# Side-chain replacements in a nanobody against a putative pterin-4-alpha-carbinolamine dehydratase

The target is a putative pterin-4-alpha-carbinolamine dehydratase from Acidobacteriota.

Target sequence: MSDPLDSTQLNAALATLPGWSLQGNAIQRQFTITSFPDAVAVLTRLAFEAESVDHHPDFVLEYRRLTVRFWTHTANGVTQKDVDGARTAERLVGQYAVFEK

Starting nanobody, numbered sequentially along the chain: EVQLVESGGGLVQPGGSLRLSCAASGFTLSRFNTGWFRQAPGQEREFVALILGIGGRTDYSDSAKGRFTISRDNAKNTVYLQMNSLKPEDTGVYFCAALEIRIDDGIVPGKFYWGQGTQVTVSS

This is the structural model for those sequences.
Amino acid sequence: MSDPLDSTQLNAALATLPGWSLQGNAIQRQFTITSFPDAVAVLTRLAFEAESVDHHPDFVLEYRRLTVRFWTHTANGVTQKDVDGARTAERLVGQYAVFEK
Amino acid sequence: EVQLVESGGGLVQPGGSLRLSCAASGFTLSRFNTGWFRQAPGQEREFVALILGIGGRTDYSDSAKGRFTISRDNAKNTVYLQMNSLKPEDTGVYFCAALEIRIDDGIVPGKFYWGQGTQVTVSS
Repeated sequence: MSDPLDSTQLNAALATLPGWSLQGNAIQRQFTITSFPDAVAVLTRLAFEAESVDHHPDFVLEYRRLTVRFWTHTANGVTQKDVDGARTAERLVGQYAVFEK
Repeated sequence: EVQLVESGGGLVQPGGSLRLSCAASGFTLSRFNTGWFRQAPGQEREFVALILGIGGRTDYSDSAKGRFTISRDNAKNTVYLQMNSLKPEDTGVYFCAALEIRIDDGIVPGKFYWGQGTQVTVSS
């Protein structure tokens, strides 16, 4: 199992992930999708991706606001798998129209 | 009993076409978001296409765009994958998957259901 990232490693990773922040023991970002059908499509696509790589974030969609939260239960914190998941989420969400930050 | 059954696989020459079917029983596909995955020998399972239950929005992997079309027939409770311009790289076992969407404190993904797969072989 991967060790949790120390604060130096985590800060370096977050510097490459604008919009993501440490929230408790997880990294998290909220995306605002421009339409509800697109928002449901994004949620579904991310869920399929998580299933295919067997590393699942916490998801919740409130109308057009999608919250994605990555952490590793066995490490009780953030590992490289979570950072990789966040990068994948950015790539997949980027295929959809979102409000800019 | 909740069940997804894929059919329509087979042997086809490069450039050919196949239409896969995923028939659901024990639940209504229009309440689920359905997708197709494929797995070549020695490879990880790979996303191909999805269709949303409500509204019918579709999405595709880069390798499927322009060649494959996912669709649904609600009367037959069946999702289809039309595969055109097939290449040897498309060879693999194709799986249907259905994702339950639940309403809790917001919309969250629920349970996944998987079919047993249908073999597609693209070879001259």

All structures and binding effects here are computed rather than measured, so they may be mistaken.

## Step 1: G35F and D59Y

The binder's Gly35, in CDR1, only grazes target Phe48 and becomes phenylalanine. Its Asp59, in CDR2, hydrogen-bonds to target Tyr96 and becomes tyrosine. The pair scores far below the starting design, which remains the baseline. No reliable pose emerges, so crowding by the new rings and loss of the hydrogen bond are only possible explanations.

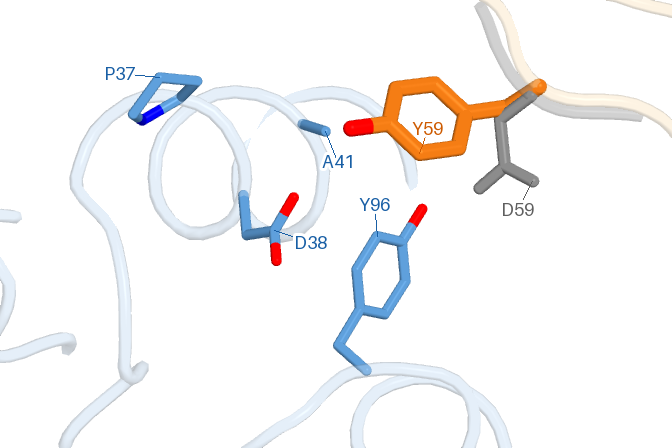
D59Y laid onto the earlier pose, with the old side chain gray, the new one orange, and target Pro37, Asp38, Ala41 and Tyr96 blue. Throughout, dashed lines are the polar contacts of just the one model drawn; the text goes by what most predictions agree on, which may be fewer bonds.

## Step 2: V108M

Val108, in the binder's CDR3, rests against Val60 on a target strand. With methionine there, predicted binding is essentially unchanged, and the baseline keeps valine. Met108 only brushes target Leu43 and Phe59, while binder Arg57 picks up target Pro37. The longer side chain seems to find no pocket to fill.

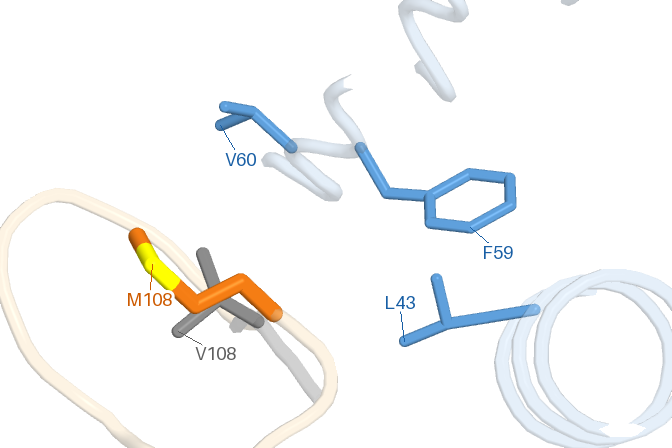
V108M beside target Leu43, Phe59 and Val60.

## Step 3: N33L and D59L

Leucine replaces two polar binder residues: Asn33 of CDR1, which touches and hydrogen-bonds to target Thr44, and Asp59, the partner of target Tyr96. The result is computed to be strongly unfavorable and is dropped. The complex cannot be placed with confidence. Leucine side chains can make neither hydrogen bond, which may matter, but the two effects cannot be separated.

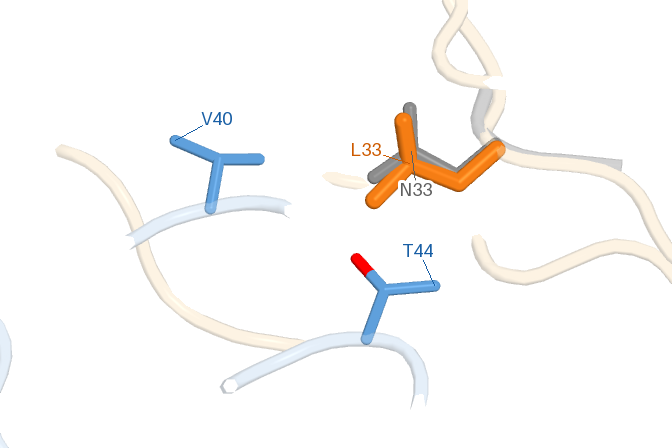
N33L with target Val40 and Thr44.

## Step 4: F112L

The binder's Phe112, in CDR3, lies against Ala47, Phe48 and Glu51 on a target helix. Leucine here scores about level with the baseline and is not adopted. It keeps target Phe48 and Glu51, while binder Leu99 takes over Ala47 and binder Ala97 reaches Phe48. The hydrogen bond from framework Trp114 to target Glu51 is lost. A sizeable aliphatic group can apparently stand in for the ring when its neighbors adjust.

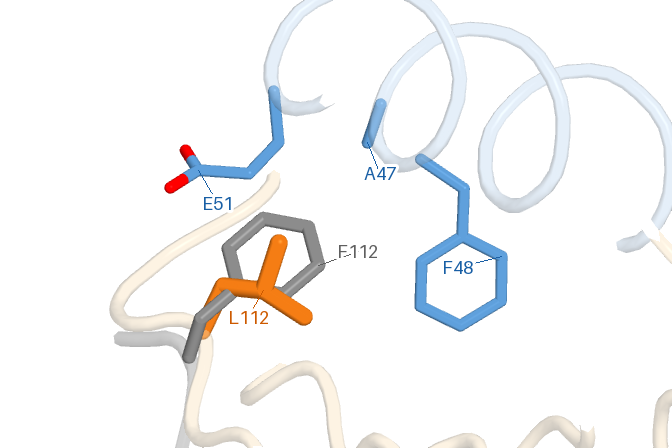
F112L against target Ala47, Phe48 and Glu51.

## Step 5: N33S and L52T

Two binder side chains facing the same helix get shorter. Asn33, bonded to target Thr44, becomes serine, and CDR2 Leu52, touching target Val40, Ala41 and Thr44, becomes threonine. This design is predicted to bind better and becomes the baseline.

Ser33 preserves the hydrogen bond, and Thr52 still meets target Val40 and Ala41. Binder Ile54 now reaches target Phe36 and Val40, and binder Arg57 adds Pro37, although binder Pro109 leaves Ala47. Smaller residues may let CDR2 settle closer to the start of the helix, but neither replacement can be credited alone.

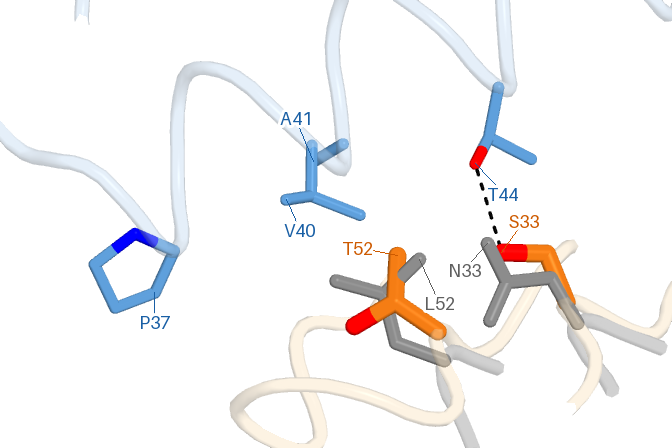
L52T and N33S with target Pro37, Val40, Ala41 and Thr44.

## Step 6: R57Y and F112R

Arg57, in CDR2, forms a salt bridge with target Asp38 and leans on Pro37 and Ala41. It becomes tyrosine, while binder Phe112, over target Ala47, Phe48 and Glu51, becomes arginine. Predicted binding is sharply reduced, and the baseline stands. There is no trustworthy pose to inspect, though removing an ion pair and putting a charge on a largely nonpolar patch could both be costly.

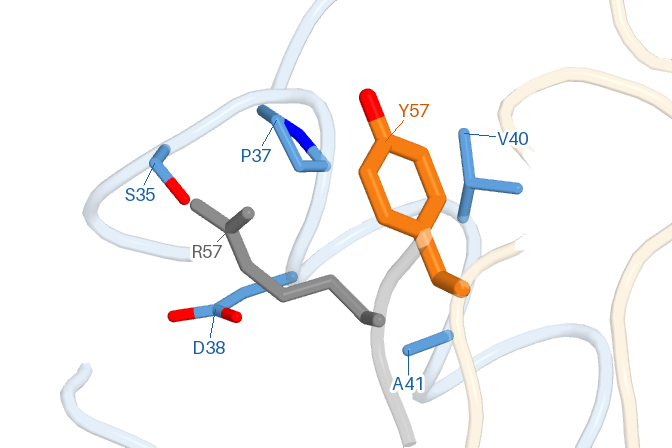
R57Y among target Ser35, Pro37, Asp38, Val40 and Ala41.

## Step 7: E100A

Glu100, in CDR3, has no persistent contact with the target and is trimmed to alanine. The variant is inferior by the score, so glutamate stays. Ala100 makes no lasting contact either, but binder Thr52, Ile54 and Leu99 lose target Val40, Phe36 and Thr44, respectively. Direct contacts at this position do not explain the result; the glutamate may help shape the loop.

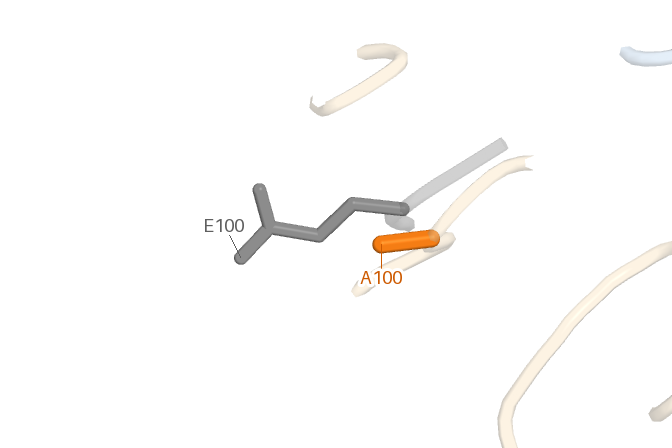
E100A, with no target residue near enough to be drawn.

## Step 8: T52N

The binder's Thr52, seated on target Val40 and Ala41, becomes asparagine. This scores below the baseline and is set aside. Asn52 trades Val40 for target Thr44 and even hydrogen-bonds to it, but binder Ile54 and Arg57 lose target Phe36 and Pro37. The added bond apparently fails to repay the packing lost at the start of the helix.

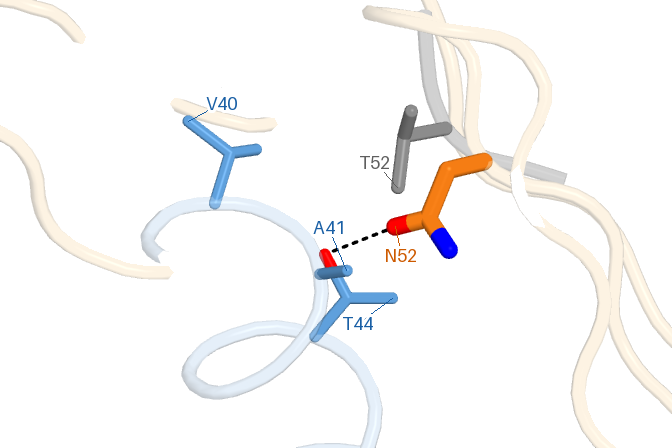
T52N next to target Val40, Ala41 and Thr44.

## Step 9: F112N

Asparagine replaces the binder's Phe112, whose ring covers target Ala47, Phe48 and Glu51. The variant is predicted to bind far worse and is discarded. Asn112 hardly reaches Phe48 or Glu51, and the binder's framework Phe47 also comes off target Phe48. A short polar amide is probably a poor cover for this patch.

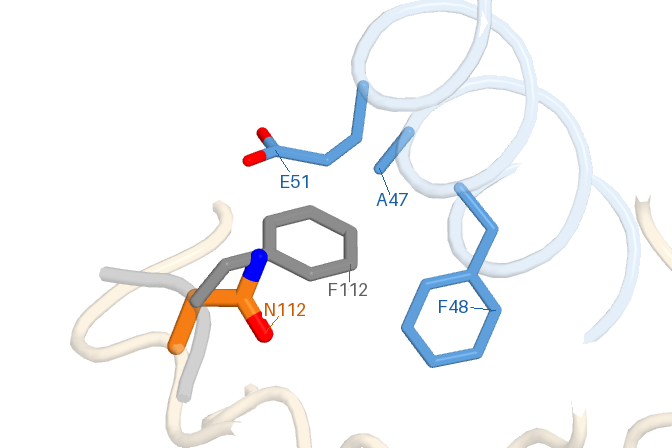
F112N with target Ala47, Phe48 and Glu51.

## Step 10: R57W and F112H

Binder Arg57, paired with target Asp38, becomes tryptophan, and binder Phe112, on the patch around target Phe48, becomes histidine. Together they score far below the baseline, and neither is kept. Trp57 lies against target Phe36, Pro37 and Val40 with no salt bridge, while binder Ile54 loses its hold on Phe36 and Val40. His112 merely skims target Glu51. Both ends of the helix seem to suffer, in unknown proportions.

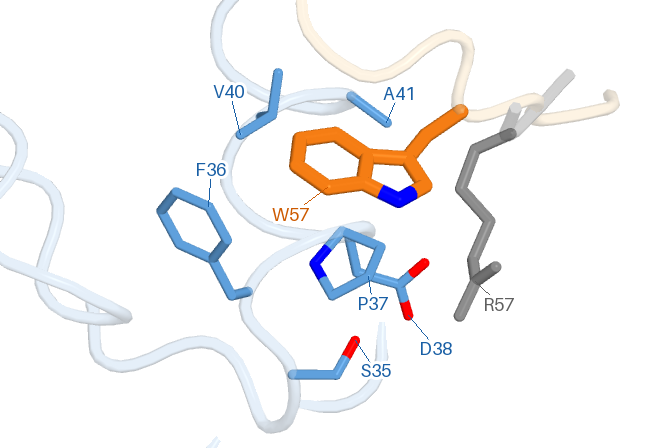
R57W near target Ser35, Phe36, Pro37, Asp38, Val40 and Ala41.

## Step 11: D105P

Asp105, in CDR3, makes only glancing contact with target Val60 and becomes proline. The replacement is computed to be about neutral and is not carried forward. Pro105 touches Val60 just as lightly, suggesting that neither the charge nor a stiffer backbone matters much here.

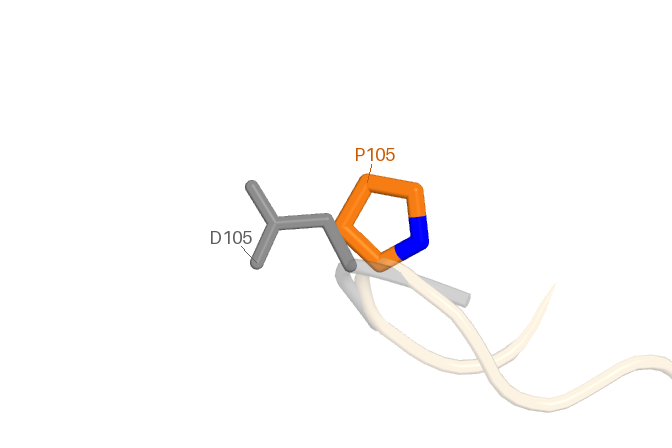
D105P, with no target residue within drawing distance.

## Step 12: F112G

Glycine at binder position 112 removes the whole side chain that meets target Ala47, Phe48 and Glu51. Predicted binding is greatly reduced, and phenylalanine stays. Only a faint contact with Glu51 survives. Binder Phe47 and Leu50 both lose target Phe48, although binder Ala97 gains it, and binder Leu99 loses target Thr44. Hydrophobic bulk at 112 appears to support the surrounding packing too.

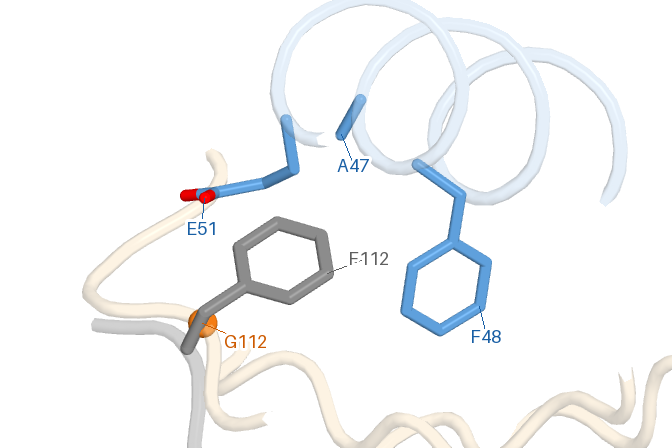
F112G opposite target Ala47, Phe48 and Glu51.

## Step 13: S33T and F112L

The binder's Ser33, hydrogen-bonded to target Thr44, becomes threonine, and its Phe112, on target Ala47, Phe48 and Glu51, becomes leucine. The combination is computed to be unfavorable and is left behind. Thr33 touches target Thr44 and Phe48 without the hydrogen bond, and Leu112 gives up Ala47. Leucine alone is neutral in step 4, which casts suspicion on Thr33, but that comparison uses a different baseline.

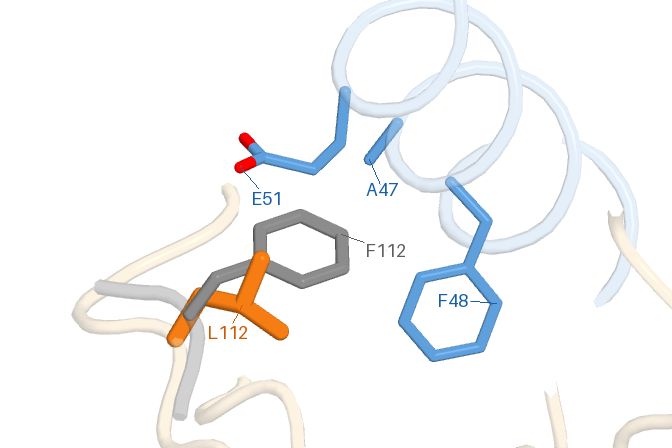
F112L alongside target Ala47, Phe48 and Glu51.

## Step 14: T52V

Valine swaps a methyl for the hydroxyl of binder Thr52, which contacts target Val40 and Ala41. The design is predicted to bind worse, so threonine remains. Val52 shifts from Val40 to target Thr44, and binder Ile54 loses target Phe36, as with asparagine. A new salt bridge between binder Asp59 and target Arg45 does not make up the difference. Threonine's shape and hydroxyl together may be what positions CDR2.

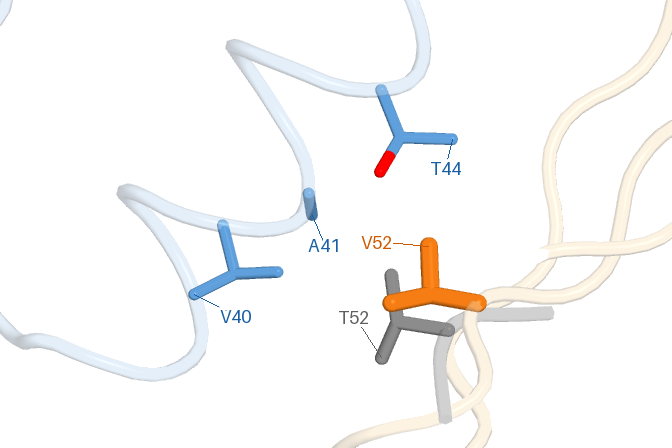
T52V beside target Val40, Ala41 and Thr44.

## Step 15: G35M and R57E

Binder Gly35, just within reach of target Phe48, becomes methionine, and binder Arg57, the partner of target Asp38, becomes glutamate. This variant is far inferior by the score and is rejected. It yields no dependable pose. Glutamate could repel Asp38 and methionine could lack room, but neither is tested alone.

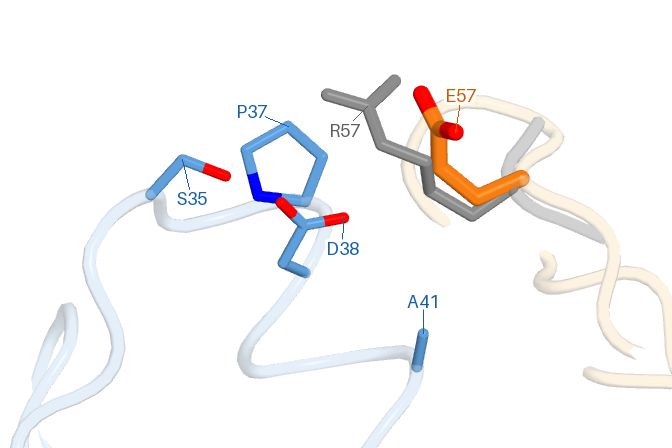
R57E laid onto the earlier pose, with target Ser35, Pro37, Asp38 and Ala41.

## Step 16: G110L

Gly110, in CDR3, has no consistent target contact and becomes leucine. Predicted binding is improved, making this the new baseline. Leu110 nestles against target His56, in a loop, and Phe59, on the strand. Binder Ile54, Ile101 and Ile103 gain target Pro37, Val40 and Phe36, respectively, while binder Ile54, Leu99 and Ile107 lose Val40, Thr44 and Phe36. The likely benefit is that leucine buries ring surfaces that glycine cannot reach.

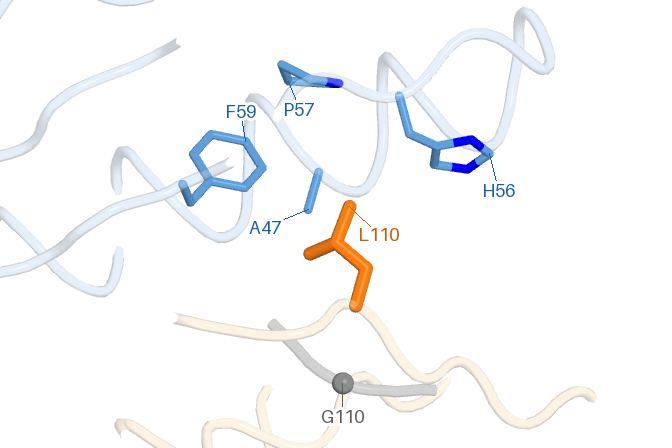
G110L with target Ala47, His56, Pro57 and Phe59.

## Step 17: G106L and V108F

In this baseline, CDR3 pairs with the target strand through main-chain hydrogen bonds, from binder Gly106 to target Leu61 and from binder Val108 to target Phe59. Val108 also touches target Leu43. With leucine at 106 and phenylalanine at 108, the design scores far below the baseline and is not retained.

Phe108 keeps valine's contacts, whereas Leu106 loses the bond to Leu61 and only grazes target Phe59 and Val60. The pairing may need glycine's small size or flexibility, although the two replacements are not separated.

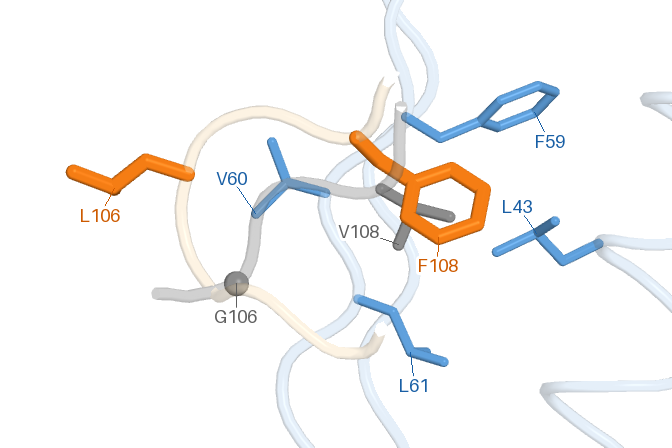
V108F and G106L with target Leu43, Phe59, Val60 and Leu61.

## The resulting design: N33S, L52T and G110L

The best design carries N33S, L52T and G110L. It scores far above the starting nanobody, and its interface is modelled with moderate confidence.

Final sequence: EVQLVESGGGLVQPGGSLRLSCAASGFTLSRFSTGWFRQAPGQEREFVALITGIGGRTDYSDSAKGRFTISRDNAKNTVYLQMNSLKPEDTGVYFCAALEIRIDDGIVPLKFYWGQGTQVTVSS

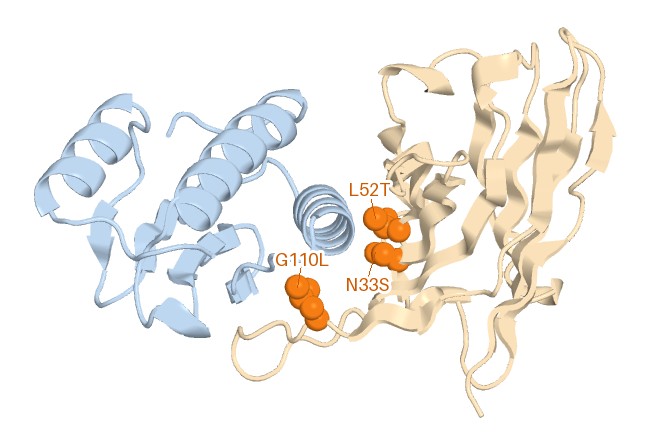
The whole final complex, with the target pale blue, the binder pale orange and the side chains that differ from the start as orange spheres.

## What this target wants from a binder

The predictions favor a hydrophobic cover over target Phe48, supplied by binder Phe37, Phe47, Leu50, Leu99 and Phe112, with Trp114 bonding to target Glu51 alongside. Position 112 does best with nonpolar bulk: leucine is tolerated in the starting design, whereas asparagine and glycine are heavily penalized.

Toward the start of the helix, they favor small hydroxyl-bearing binder residues, with Ser33 bonded to target Thr44 and Thr52 against target Val40 and Ala41. The best design also keeps Ile54 on target Phe36, Arg57 paired with target Asp38, and Asp59 bonded to target Tyr96. Along the strand, the favored arrangement is main-chain pairing through binder Gly106 and Val108, with a hydrophobic Leu110 against target His56 and Phe59.

The predictions argue against asparagine or valine at binder position 52, and against alanine at 100 despite its lack of steady target contact. Every design replacing binder Gly35, Arg57, Asp59 or Gly106 scores far lower, but always with a second replacement present, so the case for preserving each is less direct.